# Working through a three-helix binder for a DUF4878 domain protein, edit by edit

The target is a DUF4878 domain-containing protein from Janibacter, possibly one domain of it.

Target sequence: MKKIATIIAASALTIGLAGCGGGNDAEKTVETFGQALKDKDFKTVCDTIDPELVKTIEAGSPDGQSCADAMKASEDELTGEIGEDDEINIVKSEIAEDEKTATVTVKNKDDKEQDIKLKKVEDSWKITF

The binder is a 63-residue minibinder.

Starting design: SPSSKNSIIMKIFIKFLKRFRRAGGGFSEKAEAILDKIFDHERNNGDDEEIEKLMKELIKLLN

Structure prediction before any mutation:
């Protein structure tokens, strides 16, 4: 306690509170989804979307591929949608009164907005339509 | 009137469905008819609400 270590701990705590870009778990799911798309972390992409969509992707896959493997195999088709240089900037979010659905509004670097719909599955927010 | 554009997840999902059908995905005749309607709307008029409705019907049929 005599030195520099105390300052470091306080600074790290403050940075952690401000660094997430949002205050709720629906926004966190959107941030995770967007970062995973940029990183081509398809396992995480599949973990952030509605399990009914995951099940449909896996059921339709020709060789019984997992969701992550199907996305990997479709990487070239997905390139235009993923936007490797695009950032996801959260503008706002709305959580429904029943706390079961949410909408997160995001914008890209050109200030074009889109709405991302989510629903709560178990106790986790998942991206859906 | 809630006209919203197809989200990025909807666009991704449509690309998967196109790939799966090309690969001989074994869709039923009923599922193939729904897919035809979805792709026609995407290509020709972009009615996002109708595409969403048809997609939910497809998911219900496949699951």

The structures and the verdicts on binding here are all computed, from how a structure prediction model judges each interface; nothing has been measured.

In the starting model, two binder helices hold the target. Along the first, Phe13, Phe16 and Phe20 rest on a greasy surface that includes the target's Leu53, Ile57, Ala70 and Met71. Ile8 and Ile9 reach Phe33, Ile49, Gln114 and Ile127, while Lys15 pairs with Glu81 and Arg19 hydrogen-bonds to Ser74. From the third helix, Met55, Lys56 and Ile59 meet Phe129, and Glu52 pairs with Lys117. At the chain's end, Asn63 hydrogen-bonds to Thr56 and the backbone of Glu52.

Each variant below is built on the baseline, the best design so far, and replaces it only if predicted to bind better.

## Glutamate in place of Met10, alanine in place of Phe20

Q: Binder Met10 touches the target's Phe129, and Phe20 covers Ile57, Gly60, Ser61 and Pro62. Which direction does predicted binding move with both edits?

A: Nowhere; it stays about flat, and the baseline is kept. Glu10 still touches Phe129, but Ala20 only grazes Gly60. The contacts don't explain why losing that much aromatic surface costs so little.

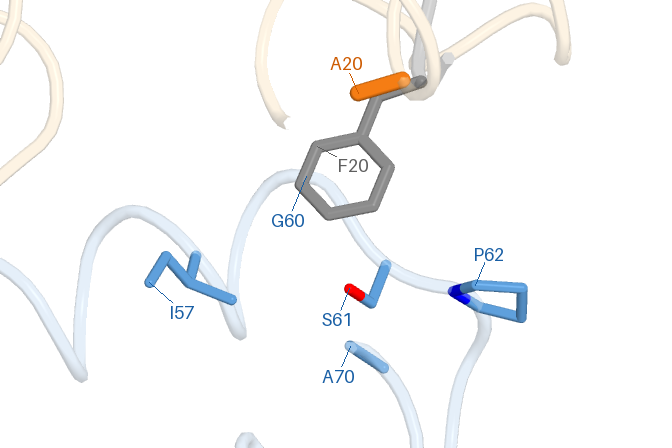
Alanine in place of Phe20, with the old side chain gray, the new one orange and target residues Ile57, Gly60, Ser61, Pro62 and Ala70 blue. In every panel, a dashed line is a polar contact in that particular model; the text follows the consensus of the predictions, so the two can differ.

## Methionine in place of Arg19, lysine in place of Glu52

Q: Arg19 lies against the target's Ala73 and Ser74 and hydrogen-bonds to Ser74. Glu52 pairs with Lys117 and touches Phe129. Is this pair of edits a predicted gain in affinity?

A: No, predicted affinity falls, and the baseline stays. Met19 reaches Ser74 and Glu77 without the hydrogen bond, and Lys52 keeps only Phe129. Lysine at 52 probably hurts by setting positive charge near the target's Lys117, though the edits are not separated.

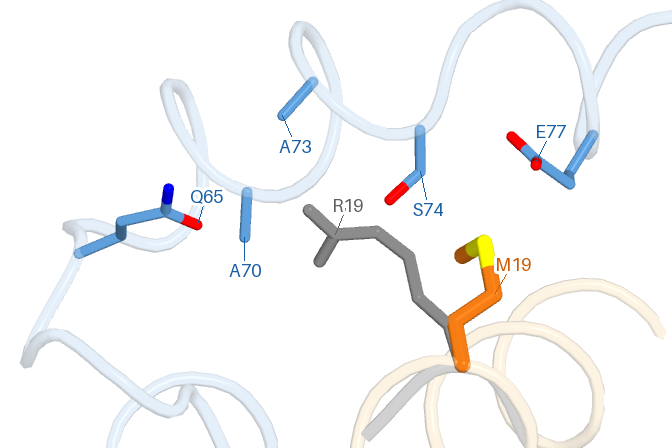
Methionine in place of Arg19, near target residues Gln65, Ala70, Ala73, Ser74 and Glu77.

## Tryptophan in place of Phe16, alanine in place of Asn63

Q: Phe16 sits among the target's Ile57, Ala70, Met71 and Ser74. Asn63 hydrogen-bonds to Thr56 and the backbone of Glu52, and touches Lys55. How does this variant fare against the baseline?

A: It is predicted to fare worse, so the baseline stands. Trp16 keeps only Ile57, and Ala63 merely grazes Glu52. A likely reason is that alanine's side chain cannot form hydrogen bonds, but tryptophan's lost contacts may matter as much.

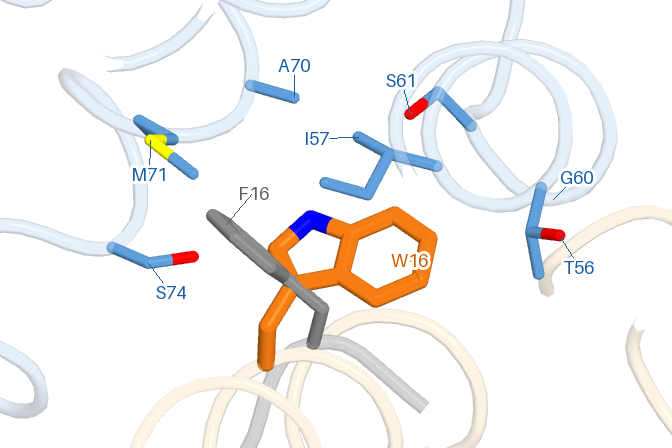
Tryptophan in place of Phe16, near target residues Thr56, Ile57, Gly60, Ser61, Ala70, Met71 and Ser74.

## Phenylalanine in place of Ile8, aspartate in place of Phe13

Q: Ile8 touches the target's Phe33 and Gln114, and its backbone hydrogen-bonds to Gln114. Phe13 rests on Leu53, Thr56 and Ile57. Which direction does predicted binding move?

A: Downward, and the baseline is unchanged. Phe8 meets Phe33, Leu37 and Glu81 but gives up Gln114, while Asp13 has only glancing contact with Phe13's old neighbors. Placing a charge beside Leu53 and Ile57 is the likelier fault.

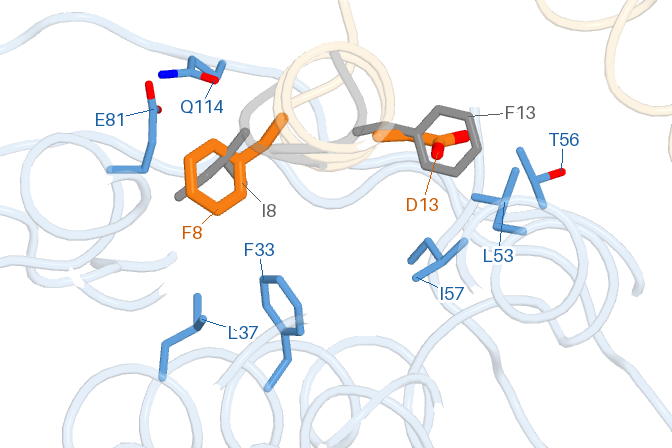
Phenylalanine in place of Ile8 and aspartate in place of Phe13, near target residues Phe33, Leu37, Leu53, Thr56, Ile57, Glu81 and Gln114.

## Methionine in place of Arg19, glutamate in place of Lys56

Q: Arg19, with its Ser74 hydrogen bond, is edited again, this time with Lys56, which lies against the target's Phe129. Is the pair a predicted gain in affinity?

A: No, it is predicted to reduce affinity, and the baseline stays. Met19 again reaches Ser74 and Glu77, Glu56 finds no lasting contact, and the neighboring Glu52 loses its salt bridge with Lys117. Methionine's lack of charge and hydrogen bonding may contribute, as may the change at 56.

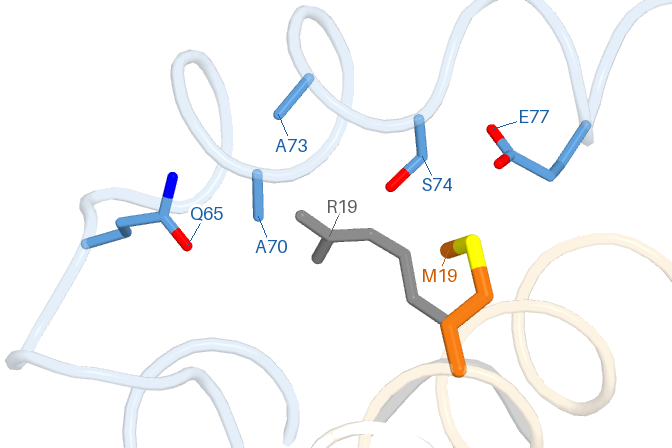
Methionine in place of Arg19, in the variant that also changes Lys56, near target residues Gln65, Ala70, Ala73, Ser74 and Glu77.

## Glycine in place of Arg19, phenylalanine in place of Glu52

Q: Arg19 touches Ala73 and Ser74 on the target; Glu52 pairs with Lys117 and touches Phe129. How does the variant compare with the baseline?

A: It is predicted to bind worse, so nothing carries forward. Gly19 just brushes Glu77. Phe52 holds Phe129 but cannot pair with Lys117. Ser3 gains Asp115 and Phe16 gains Leu78, yet Phe16 loses Ala70 and Lys56 loses Phe129. The likely cause is the loss of two polar side chains, with their shares unknown.

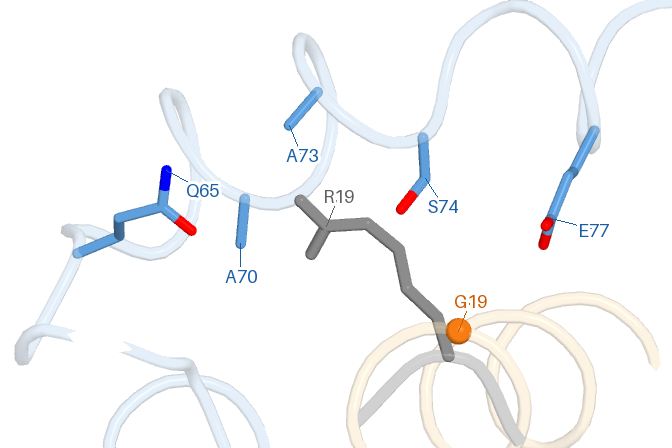
Glycine in place of Arg19, near target residues Gln65, Ala70, Ala73, Ser74 and Glu77.

## Glutamate in place of Ile9, valine in place of Phe20

Q: Ile9 rests on the target's Ile49 and Ile127, and Phe20 covers Ile57, Gly60, Ser61 and Pro62. Which direction does predicted binding move?

A: Downward; the baseline holds. Glu9 gains a hydrogen bond to the backbone of Lys117 and touches Ile116, Ile127 and Phe129, but Val20 keeps only Gly60, and Ile8 loses its backbone hydrogen bond to Gln114. A charged group among greasy residues probably costs more than its new bond returns.

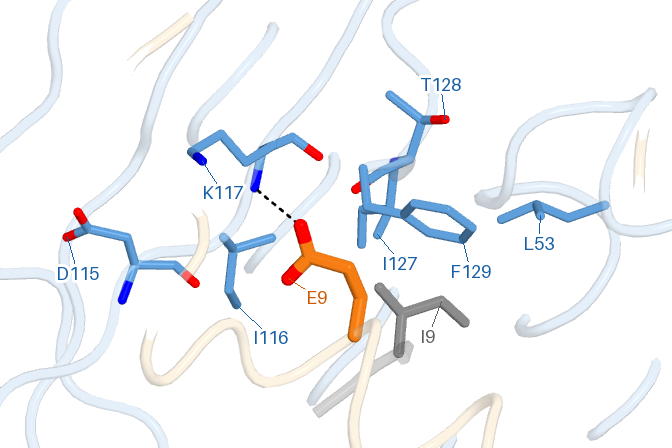
Glutamate in place of Ile9, near target residues Leu53, Asp115, Ile116, Lys117, Ile127, Thr128 and Phe129.

## Arginine in place of Phe13, leucine in place of Met55

Q: Phe13 rests on the target's Leu53, Thr56 and Ile57; Met55 touches Phe129. Is this a predicted gain in affinity?

A: No, predicted affinity drops far below the baseline, which stays. The model no longer settles on a trustworthy placement, so there are no new contacts to read. Positive charge at a greasy spot is the probable cause, though leucine's part is not isolated here.

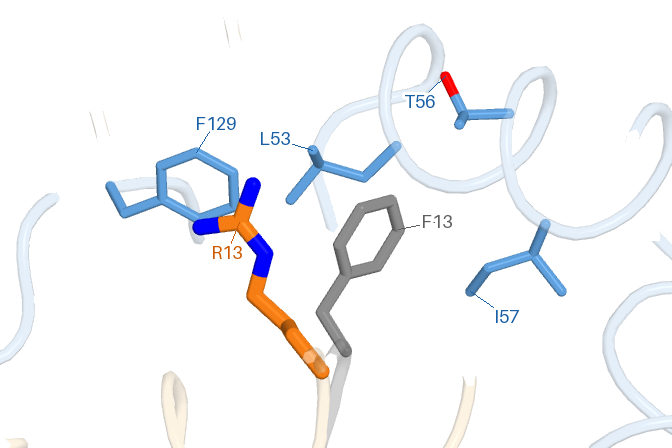
Arginine in place of Phe13, laid onto the earlier design's pose, near target residues Leu53, Thr56, Ile57 and Phe129.

## Alanine in place of Ser7, lysine in place of Phe13

Q: Ser7 only grazes the target's Gln114 and Asp115, while Phe13 sits on Leu53, Thr56 and Ile57. How does this variant fare?

A: Far worse, by prediction, and the baseline remains. Again the model commits to no placement, leaving no contacts to compare. Lysine, like arginine, would put a charge where an aromatic ring sat, the likelier problem given how little Ser7 touches.

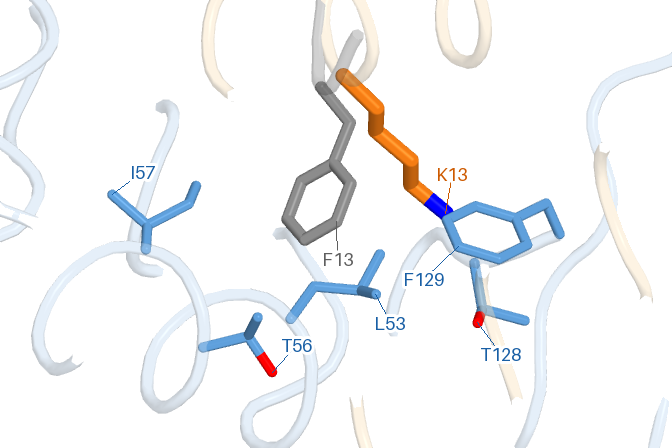
Lysine in place of Phe13, laid onto the earlier design's pose, near target residues Leu53, Thr56, Ile57, Thr128 and Phe129.

## Arginine in place of Lys15, alanine in place of Ile59

Q: Lys15 lies along the target's Glu77 and Glu81, pairing with Glu81. Ile59 touches Leu53, Thr56 and Phe129. Which direction does predicted binding move?

A: Downward, so the baseline stays. Arg15 keeps the Glu81 salt bridge but loses Glu77; Ala59 keeps only Thr56. The small alanine probably leaves greasy surface uncovered, though arginine's share is unknown.

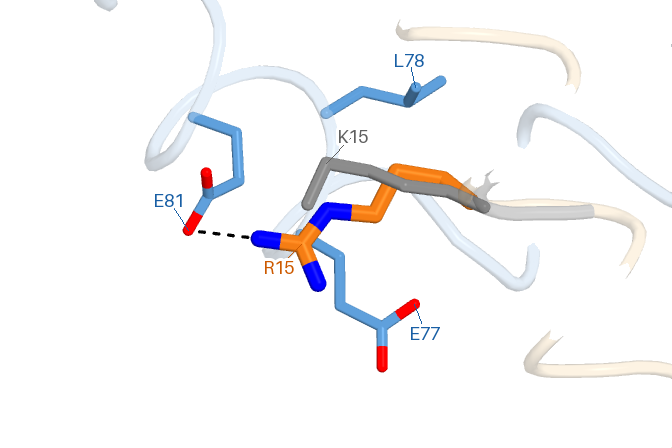
Arginine in place of Lys15, near target residues Glu77, Leu78 and Glu81.

## Leucine in place of Met55, valine in place of Ile59

Q: Met55 touches the target's Phe129, and Ile59 touches Leu53, Thr56 and Phe129. Is this pair a predicted gain in affinity?

A: Yes, predicted affinity improves, and both edits join the baseline. Leu55 keeps Phe129. Val59 keeps Leu53 and Phe129, trading Thr56 for Glu52. Both positions stay greasy, which suits Phe129, but the contacts don't show why the result is better, especially as Lys56 now sits near the like-charged Lys117.

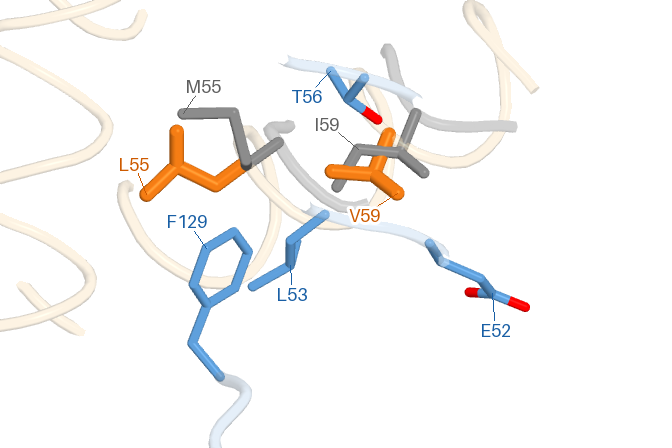
Valine in place of Ile59 and leucine in place of Met55, near target residues Glu52, Leu53, Thr56 and Phe129.

## Proline in place of Arg19, valine in place of Leu61

Q: In the new baseline, Arg19 hydrogen-bonds to the backbone of the target's Ala73, touches Ser74 and pairs with Glu77. Leu61 has no steady target contact. How does the variant fare?

A: Far worse, by prediction; the baseline is kept. Pro19 merely skims Ser74 and Glu77, and Phe20 loses Ile57, despite new contacts from Ile9 to Phe129 and Phe27 to Gly60. Proline fits poorly within a helix and carries no charge, a likely double cost.

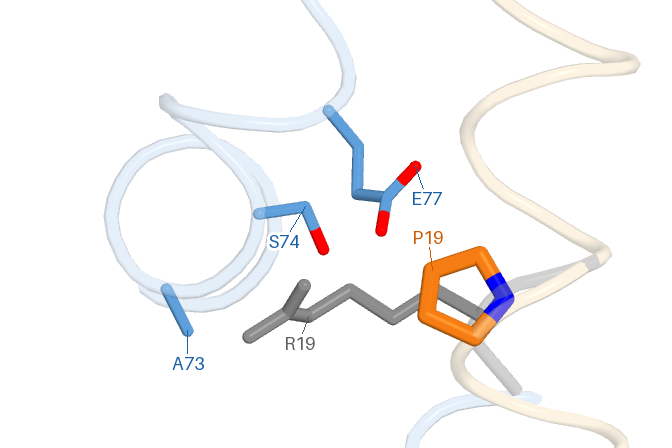
Proline in place of Arg19, near target residues Ala73, Ser74 and Glu77.

## Methionine in place of Phe13, phenylalanine in place of Asn63

Q: Phe13 now touches the target's Leu53, Thr56, Ile57 and Phe129. Asn63 hydrogen-bonds to Thr56 and the backbone of Glu52. Which direction does predicted binding move?

A: Downward, leaving the baseline as it was. Met13 loses Phe129, and Phe63 touches Glu52 and Lys55 without hydrogen bonds. Ile9 gains Leu53, but Arg19 loses its Glu77 salt bridge and Val59 loses Phe129. Lost polar bonding at 63 is one plausible cause, lost aromatic contact at 13 another.

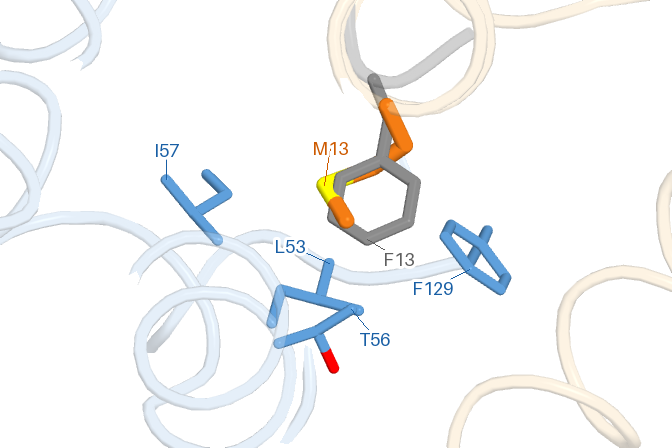
Methionine in place of Phe13, near target residues Leu53, Thr56, Ile57 and Phe129.

## Tyrosine in place of Ser3, tryptophan in place of Val59

Q: Ser3 grazes the target's Asp115, and Val59 rests on Glu52, Leu53 and Phe129. Is this a predicted gain in affinity?

A: No, predicted affinity falls far, and the baseline stays. Tyr3 skims Glu113, and Trp59 touches the same three residues as valine did. Elsewhere, Arg19 and Arg22 lose their salt bridges with Glu77, and Glu52 loses Phe129. Tryptophan's bulk may disturb the fit.

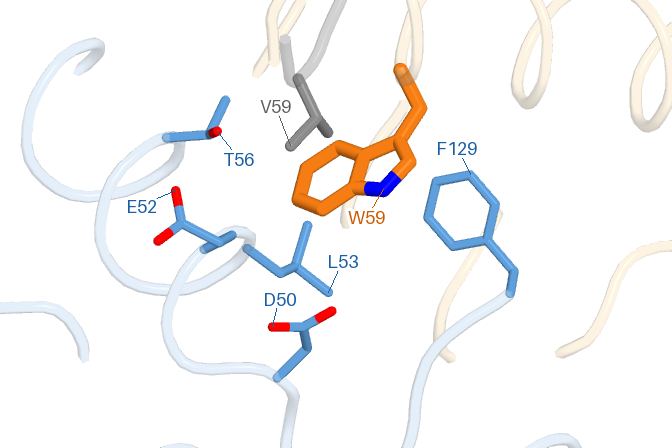
Tryptophan in place of Val59, near target residues Asp50, Glu52, Leu53, Thr56 and Phe129.

## Threonine in place of Ser4, threonine in place of Ile8

Q: Ser4 touches the target's Gln114. Ile8 touches Phe33 and Gln114, with a backbone hydrogen bond to Gln114. How does the variant compare with the baseline?

A: It is predicted to fare about equally, so the baseline is retained. Thr8 keeps Phe33 and the backbone bond and adds a side-chain hydrogen bond to Gln114; Thr4 only brushes Asp115. Ile12 gains Ile82. The extra polar bond may offset the lost greasy surface.

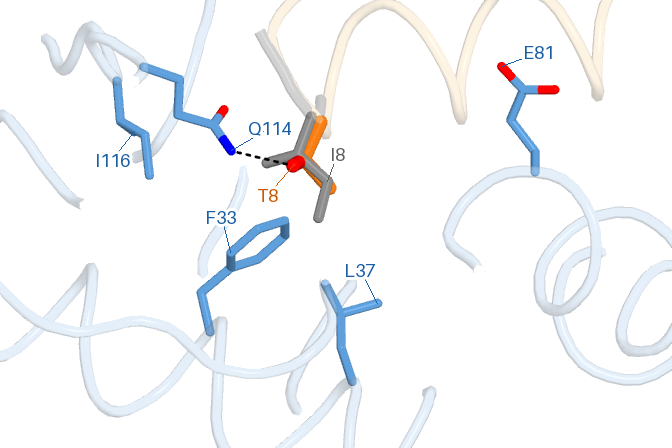
Threonine in place of Ile8, near target residues Phe33, Leu37, Glu81, Gln114 and Ile116.

## Methionine in place of Ile9, valine in place of Phe16

Q: Ile9 rests on the target's Ile49 and Ile127, and Phe16 on Ile57, Ala70, Met71 and Ser74. Which direction does predicted binding move?

A: Upward, and both edits enter the baseline. Met9 keeps its old contacts and adds Leu53, Thr128 and Phe129, while Val16 only grazes Met71, Ser74 and Leu78. Ile8, Arg19 and Phe20 gain Ile116, Ala73 and Ala70; Glu52 and Val59 lose Phe129. Methionine's longer greasy side chain likely helps, but valine's effect is not isolated.

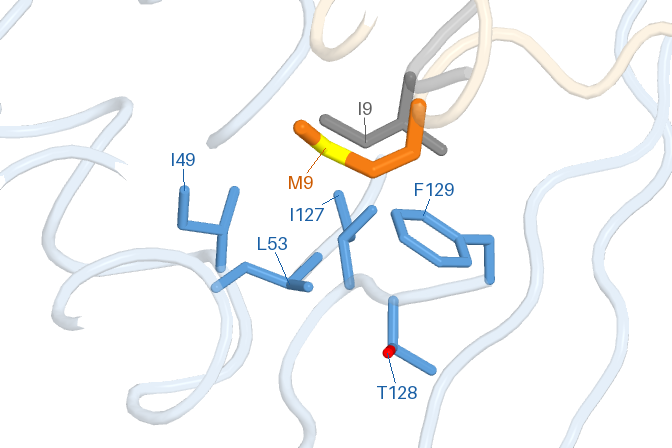
Methionine in place of Ile9, near target residues Ile49, Leu53, Ile127, Thr128 and Phe129.

## Arginine in place of Lys11, valine in place of Leu62

Q: Lys11 lies against the target's Glu81, and Leu62 against Thr56. Is this pair a predicted gain in affinity?

A: Yes, affinity is predicted to improve, and both edits carry forward. Arg11 forms a salt bridge with Glu81, and Val62 touches Lys55 as well as Thr56. Phe27 also gains Thr56 and Ala59, and Leu58 gains Thr56. The new charge pairing is a plausible cause, not a proven one.

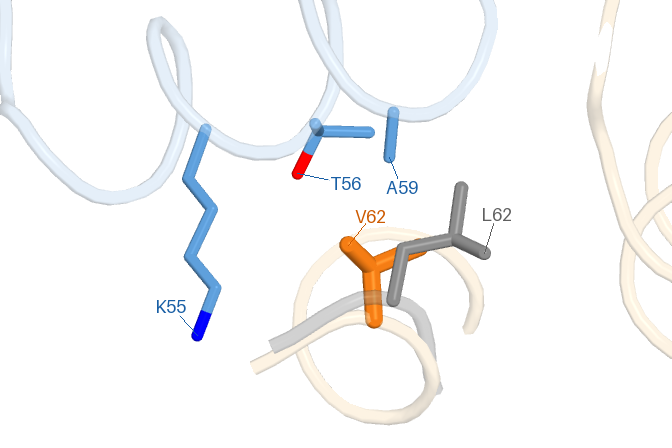
Valine in place of Leu62, near target residues Lys55, Thr56 and Ala59.

## The final design

The last baseline is the best design overall, predicted to bind far better than the start. It carries Met9, Arg11, Val16, Leu55, Val59 and Val62.

Final design: SPSSKNSIMMRIFIKVLKRFRRAGGGFSEKAEAILDKIFDHERNNGDDEEIEKLLKELVKLVN

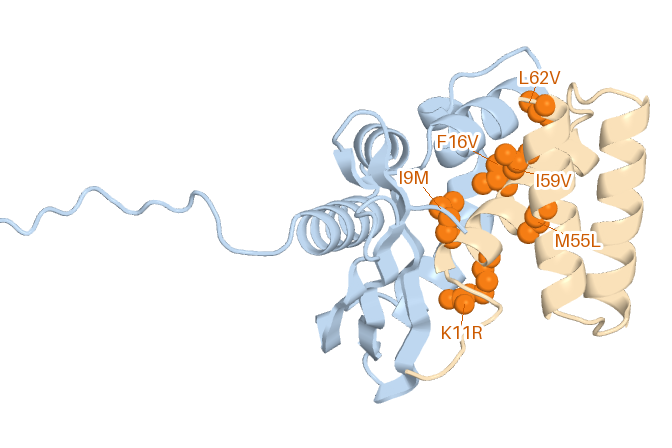
The whole final complex, with the target pale blue, the binder pale orange and the side chains that differ from the start shown as orange spheres.

## What this target wants from a binder

The predictions favor a greasy center with charged and polar contacts around it. Position 13 faces Leu53, Thr56, Ile57 and Phe129 and seems to want phenylalanine: variants with aspartate, arginine, lysine or methionine there all fare worse, though each carries a second edit. Position 9 favors long, greasy methionine over glutamate. Near Phe129, leucine at 55 and valine at 59 do well together, while variants with alanine or tryptophan at 59 do poorly.

Around this center, the target's Glu77 and Glu81 suit positive side chains: Arg19 and Arg22 pair with the first, Arg11 and Lys15 with the second. Methionine, glycine and proline at 19 all appear in weaker variants. Glu52 suits Lys117, and Asn63 is worth keeping for its hydrogen bonds.

Some positions look more tolerant. Threonine at 8 and alanine at 20 each appear in a variant that holds level, although valine at 20 appears in a weaker one. At 16, valine appears in a better variant and tryptophan in a worse one, so bulk there is not clearly useful.

Above all, the predictions advise against placing charge at position 13, proline at 19 or tryptophan at 59. Because the edits came in pairs, these remain leads to test one at a time.